User: What surface does my minibinder cover on its target, a PaaX family transcriptional regulator C-terminal domain-containing protein from Actinomycetes?

Target sequence: MQAGQARRVDPAGSAGEERDLIAQAWDLAAIRPLFTDFVERFAGLDPATDEDAFVARLRMVHAWRLVFDRDPRLPVEFLPPDWPGTAATDLFIDNWLTWYEAADRWWRGLCAG

Starting binder: ERERERERRRRRRFYAQFFIEEAPGLARMRKDLAAASKSGNPEQRRRDARIMRFLSLMYRELVTIAEDLAQ

Predicted complex (target, then binder):
């Protein structure tokens, strides 16, 4: 009478298999270095001139777009510990805003002439 | 003076080309993220909304740069 034999197929156990399949399908080991390379390239970057700040912002957009194309955007429960996606995104936004005044100053000078 | 003006035009064209090449990818990113932000748990939606707002601000700024170069 207990049709609850389906309860022995624990959804949590099935979810574990789904997480494994998801990790294989997305090849997280190959994606991780894209994010860490982005962080390494742009962390601590300090543009020396106003033009350098303007160019750095554009180059960073290009680099981040390529990383974003590969971002699986999986829930954190399915990602390895210390997944670098949040760090890379925060760095991108922080650099963009930090370099704004120098980049804008250079651009206005270029256009005023 | 003419030399400075030629240099400014050349720099403007160089950066306009860079923006033109990036604009389609930025537009696609905004579209994909907007579609993704309609699903997911509340924490994921909040994070995606922050990123979307930032991408929208960034896109408007880059479009302004491109419009300045077109003049």
């Amino acid at each position: 009478m207990q049709a609850g034999q389906a309860r022995r197929v624990d959804p949590a156990g099935s979810a574990g298999e789904e997480r494994d399949l998801i990790a294989q399908a997305w090849d997280l080991a190959a994606i991780r270095p894209l994010f860490t390379d982005f962080v390494e390239r742009f962390a601590g970057l300090d543009p020396a001139t106003d033009e350098d700040a303007f160019v750095a912002r554009l180059r960073m957009v290009h680099a981040w777009r390529l990383v974003f194309d590969r971002d699986p955007r999986l829930p954190v429960e399915f990602l390895p510990p210390d997944w670098p996606g949040t760090a890379a995104t925060d760095l991108f936004i922080d650099n963009w805003l930090t370099w704004y005044e120098a980049a804008d100053r250079w651009w206005r000078g270029l256009c005023a002439g | 003076e003419r030399e400075r003006e030629r240099e400014r035009r050349r720099r403007r064209r160089f950066y306009a080309q860079f923006f033109i090449e990036e604009a389609p990818g930025l537009a696609r990113m905004r579209k994909d993220l907007a579609a993704a932000s309609k699903s997911g748990n509340p924490e994921q939606r909040r994070r995606d909304a922050r990123i979307m707002r930032f991408l929208s601000l960034m896109y408007r700024e880059l479009v302004t740069i491109a419009e300045d170069l077109a003049q």

Advisor: Its two helices cover a largely helical surface. The target's Phe54, Leu58, Trp64, Phe68, Trp96 and Trp107 form a hydrophobic stretch, flanked by charged residues such as Glu51, Arg57 and Arg65. All structures and binding effects here are computed, not measured.

User: What does binder isoleucine 65 to tyrosine do in the first trial?

Advisor: Predicted affinity rises, and the edit is kept. Tyr65 retains isoleucine's contacts with target Phe54 and Trp107 and adds a hydrogen bond to target Arg57. A ring with a polar tip probably suits this mixed patch.

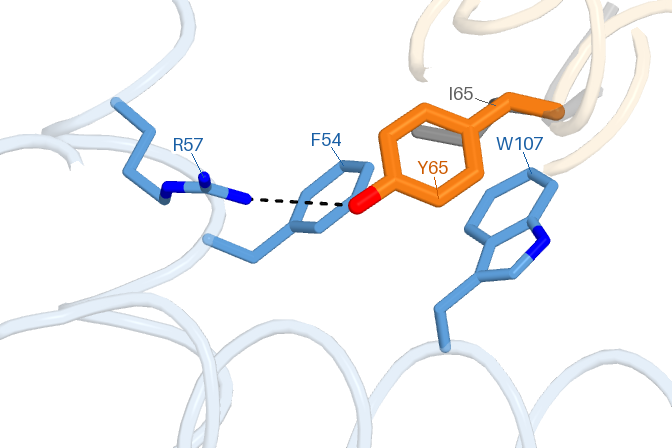
Isoleucine 65 (gray) to tyrosine (orange), with target Phe54, Arg57 and Trp107 (blue). Each close-up shows one of several predicted models, with close polar atoms joined by dashes; the text counts only contacts that most of the models share.

User: And the binder's phenylalanine 54 to valine?

Advisor: It comes out behind the best design so far in the prediction, so phenylalanine stays. The ring lies against target Ile93 and Leu97, whereas valine meets Phe92 and Ile93. The smaller side chain likely buries less hydrophobic surface.

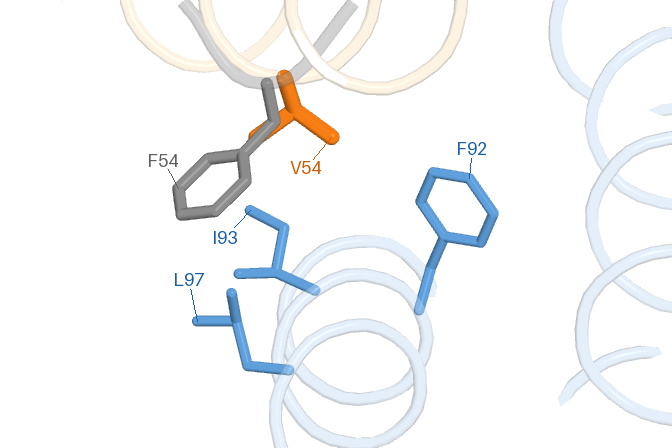
Binder phenylalanine 54 to valine, with target Phe92, Ile93 and Leu97.

User: What about leucine 62 to tyrosine?

Advisor: This edit is expected to enhance affinity and carries forward. Leucine only grazes target Leu58, while tyrosine rests against it, suggesting that the longer side chain fills a gap.

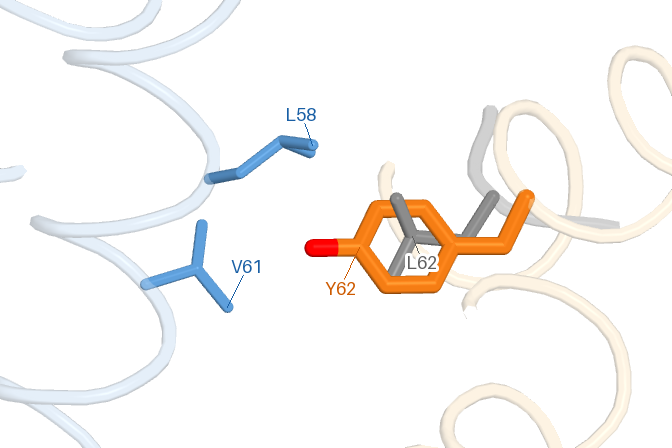
Leucine 62 to tyrosine, beside target Leu58 and Val61.

User: And tyrosine 62 to valine?

Advisor: Predicted affinity falls sharply, and tyrosine remains. Valine loses target Leu58 and finds no lasting partner, presumably because it is too short. Binder Phe19 and Leu69 also lose contact with target Trp107.

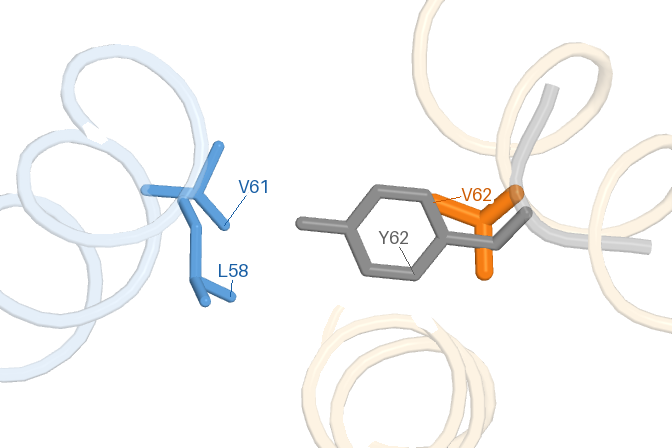
Tyrosine 62 to valine, beside target Leu58 and Val61.

User: How do arginine 50 to lysine, leucine 57 to isoleucine and glutamate 61 to methionine fare together?

Advisor: Predicted affinity decreases, so none is kept. Binder Ile57 and Met61 both touch target Trp96, but the salt bridges from binder positions 50 and 61 to target Asp90 and Arg57 disappear. Those losses may outweigh the added packing, though the trial cannot separate the edits.

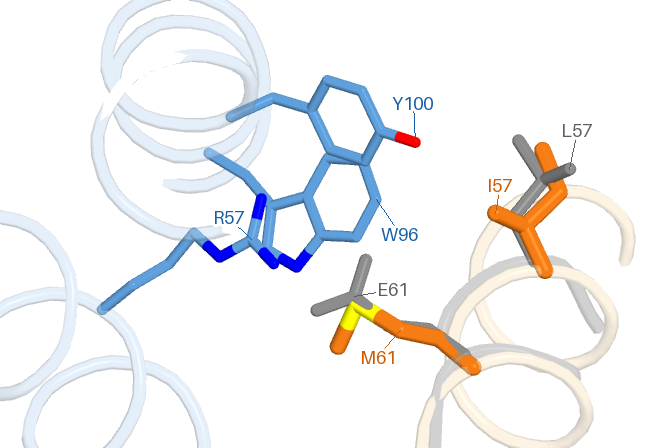
Glutamate 61 to methionine and leucine 57 to isoleucine, with target Arg57, Trp96 and Tyr100.

User: What about just glutamate 61 to aspartate?

Advisor: That is expected to reduce affinity, and glutamate stays. Either acid pairs with target Arg57, so the local contacts don't explain the result. Farther away, binder Arg12 loses a hydrogen bond to the backbone of target Gly113.

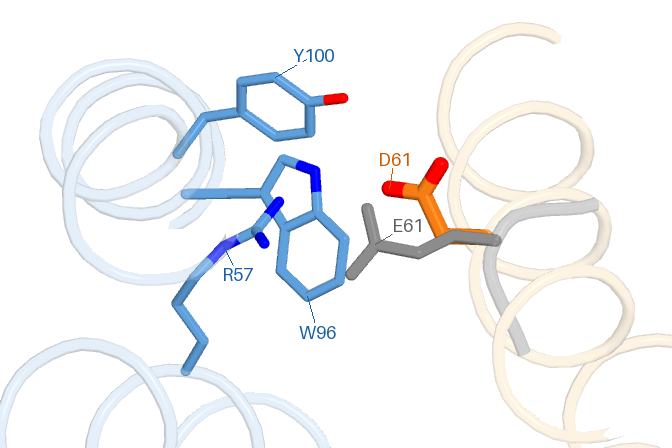
Glutamate 61 to aspartate, with target Arg57, Trp96 and Tyr100.

User: And glutamate 22 to leucine?

Advisor: Predicted affinity falls steeply, so the edit is dropped. Glutamate forms a salt bridge with target Arg65; leucine instead leans on target His62, and the binder shifts position. The charge pair may help hold the helix in register.

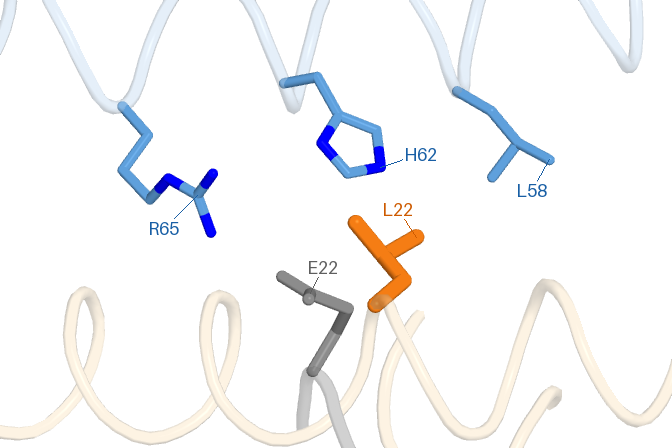
Glutamate 22 to leucine, near target Leu58, His62 and Arg65.

User: What happens with phenylalanine 19 to isoleucine, leucine 26 to lysine and leucine 57 to methionine?

Advisor: The combination comes out far behind in the prediction and is discarded. Beforehand, binder Phe19 nestles among target Phe54, Leu58 and Trp107, binder Leu26 touches target Arg65, and binder Leu57 skims target Trp96. The variant cannot be placed reliably, so its contacts are unknown. Losing the ring or putting lysine near arginine could each contribute.

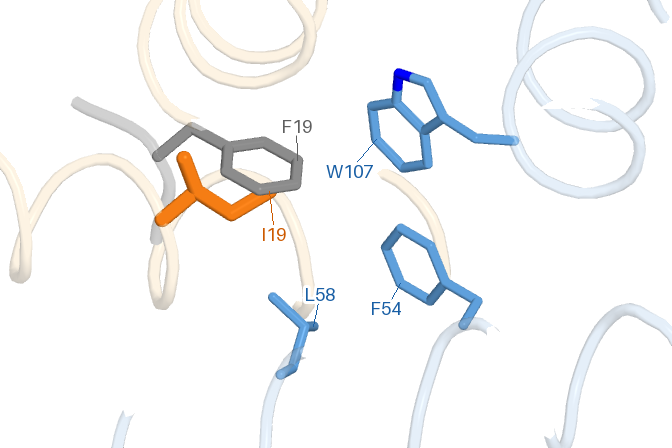
Phenylalanine 19 to isoleucine, with target Phe54, Leu58 and Trp107.

User: How about tyrosine 62 to phenylalanine?

Advisor: Predicted affinity decreases, leaving tyrosine in place. Phenylalanine keeps target Leu58 and adds Val61, but binder Arg12 loses hydrogen bonds to the target backbone at Leu110 and Gly113. The hydroxyl seems to matter, although no direct bond from it shows why.

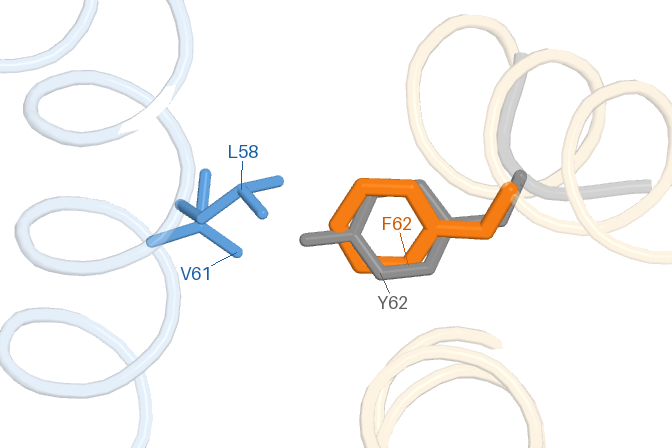
Tyrosine 62 to phenylalanine, beside target Leu58 and Val61.

User: What of phenylalanine 18 to tryptophan, alanine 36 to leucine and leucine 69 to threonine?

Advisor: Together they come out ahead in the prediction, and all carry forward. Binder Trp18 keeps target Leu58 and extends to His62. Binder Leu36 settles against target Arg73, which alanine hardly reaches, while Thr69 preserves the contact with target Trp107. The larger side chains plausibly cover more surface, but no single edit can be credited.

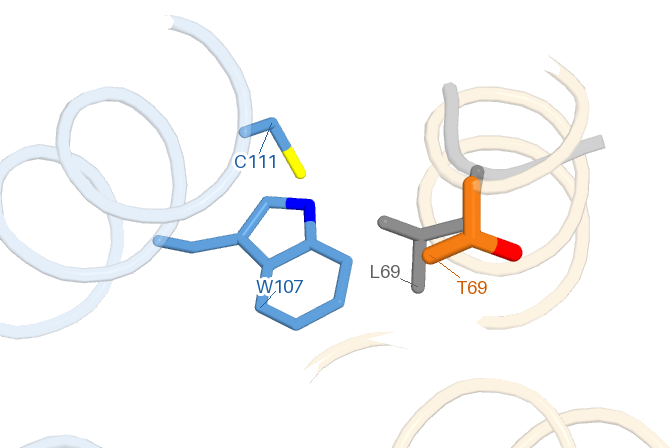
Leucine 69 to threonine, with target Trp107 and Cys111.

User: And leucine 36 to phenylalanine, aspartate 48 to isoleucine and tyrosine 62 to lysine?

Advisor: These are expected to reduce affinity greatly, and none is adopted. In the best design so far, target Arg73 touches binder Leu36 and forms a salt bridge with binder Asp48, while Tyr62 covers target Leu58. No dependable arrangement emerges for the variant, so blaming the lost charge pair or the lost tyrosine is only inference.

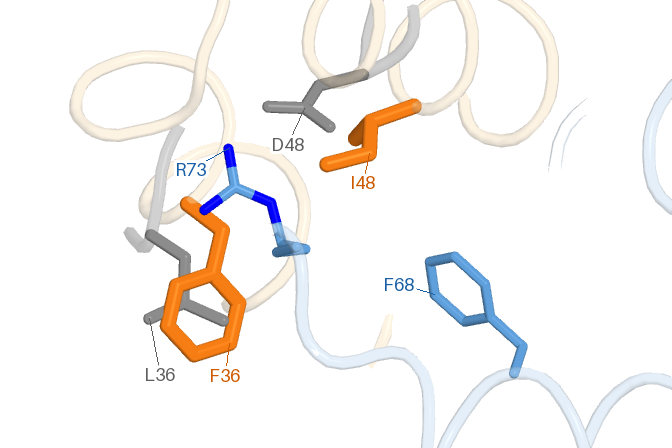
Leucine 36 to phenylalanine and aspartate 48 to isoleucine, overlaid on the earlier design's pose, with target Phe68 and Arg73.

User: What do aspartate 32 to glutamate, glycine 40 to histidine and leucine 55 to tyrosine do?

Advisor: Predicted affinity increases, and the set is kept. None of the old residues touches the target consistently. Now binder Glu32 meets target Phe68 and forms a salt bridge with Arg73. His40, in the binder's loop, hydrogen-bonds to the backbone of target Arg73 and rests on Pro75. Binder Tyr55 lies against target Trp64 and hydrogen-bonds to it. The added reach probably helps, though each edit's share is unknown.

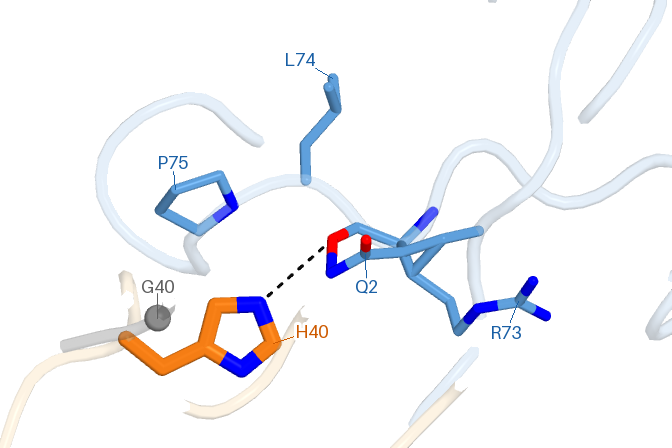
Glycine 40 to histidine, with target Arg73, Leu74 and Pro75.

User: And the binder's phenylalanine 54 to methionine?

Advisor: Predicted affinity is essentially unchanged, so phenylalanine stays. Both residues contact target Ile93, Trp96 and Leu97. Taken with the valine trial, this suggests that hydrophobic reach matters more here than aromaticity.

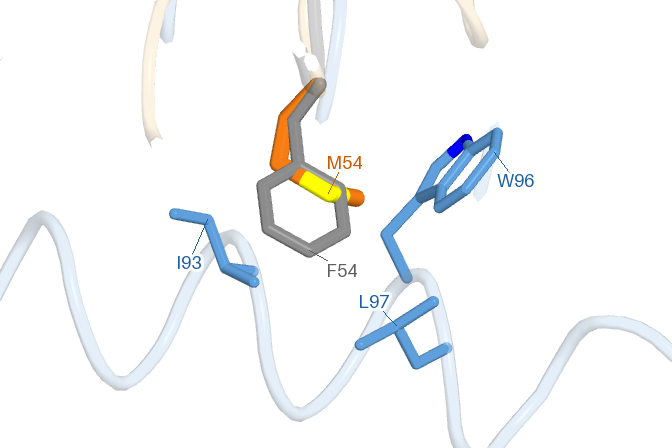
Binder phenylalanine 54 to methionine, with target Ile93, Trp96 and Leu97.

User: What about methionine 29 to asparagine?

Advisor: Predicted affinity falls, and methionine is retained. It spans target Trp64, Arg65 and Phe68, whereas asparagine reaches only Phe68. A short polar amide seems a poor match for this largely aromatic patch.

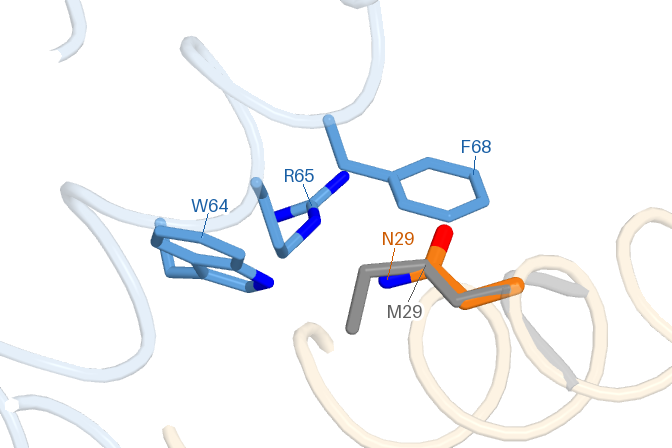
Methionine 29 to asparagine, with target Trp64, Arg65 and Phe68.

User: And glutamate 21 to glycine, methionine 29 to asparagine and methionine 58 to threonine?

Advisor: This variant comes out far behind in the prediction and is set aside. Its placement is too uncertain to give contacts. Before editing, binder Glu21 has no regular target partner, Met29 covers the patch just described, and Met58 sits against target Phe92 and Trp96. Asparagine alone costs less, so glycine may be loosening the helix, threonine may be leaving a gap, or both.

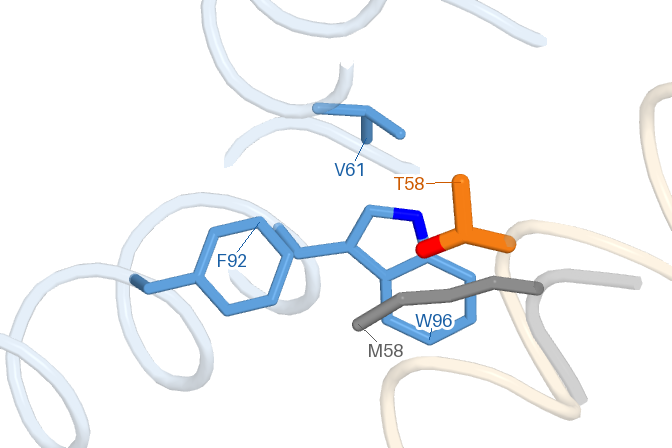
Methionine 58 to threonine, overlaid on the earlier design's pose, with target Val61, Phe92 and Trp96.

User: How do arginine 11 to glutamate, leucine 36 to valine and methionine 58 to threonine fare?

Advisor: Predicted affinity decreases sharply, and the edits are dropped. Binder Arg11 pairs with target Glu51 and touches Trp106 and Leu110, so glutamate could turn attraction into repulsion. The shorter residues at binder positions 36 and 58 might also lose target Arg73, Phe92 and Trp96. Without a trustworthy model of this complex, these remain guesses.

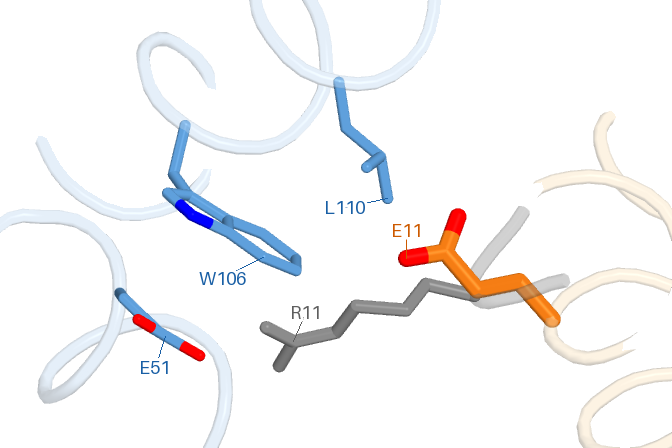
Arginine 11 to glutamate, with target Glu51, Trp106 and Leu110.

User: Which design is best overall?

Advisor: The best in the predictions is: ERERERERRRRRRFYAQWFIEEAPGLARMRKELAALSKSHNPEQRRRDARIMRFYSLMYREYVTYAEDTAQ

It carries Trp18, Glu32, Leu36, His40, Tyr55, Tyr62, Tyr65 and Thr69. Its predicted affinity is far above the starting design's, and its interface is modelled with confidence. In this complex, binder Tyr65 still lies against target Trp107, but its hydrogen bond goes to target Asp104.

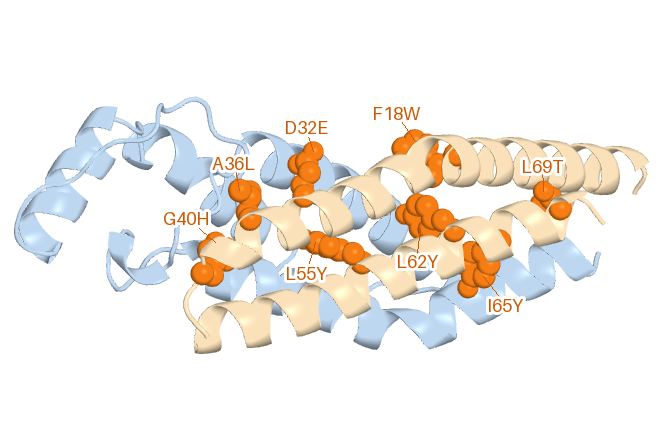
The final complex, with the target pale blue, the binder pale orange and side chains that differ from the start as orange spheres.

User: What does this target want from a binder?

Advisor: The predictions favor side chains long enough to reach its hydrophobic surface. Single edits support tyrosine at binder position 62 over target Leu58, tyrosine at 65 beside target Trp107, methionine at 29 across target Trp64 and Phe68, and phenylalanine or methionine at 54 against target Ile93. They also favor glutamates at binder positions 22 and 61, facing target Arg65 and Arg57.

Combined edits give less direct support to binder Trp18, Phe19, Tyr55 and Met58 for packing, to binder Arg11 opposite target Glu51, and to binder Glu32, Leu36, His40 and Asp48 around the target's Arg73 loop.

On the binder, the predictions argue against valine at 54 or 62, asparagine at 29 and leucine in place of the acid at 22. Even conservative swaps, such as aspartate at 61 or phenylalanine at 62, are expected to reduce affinity.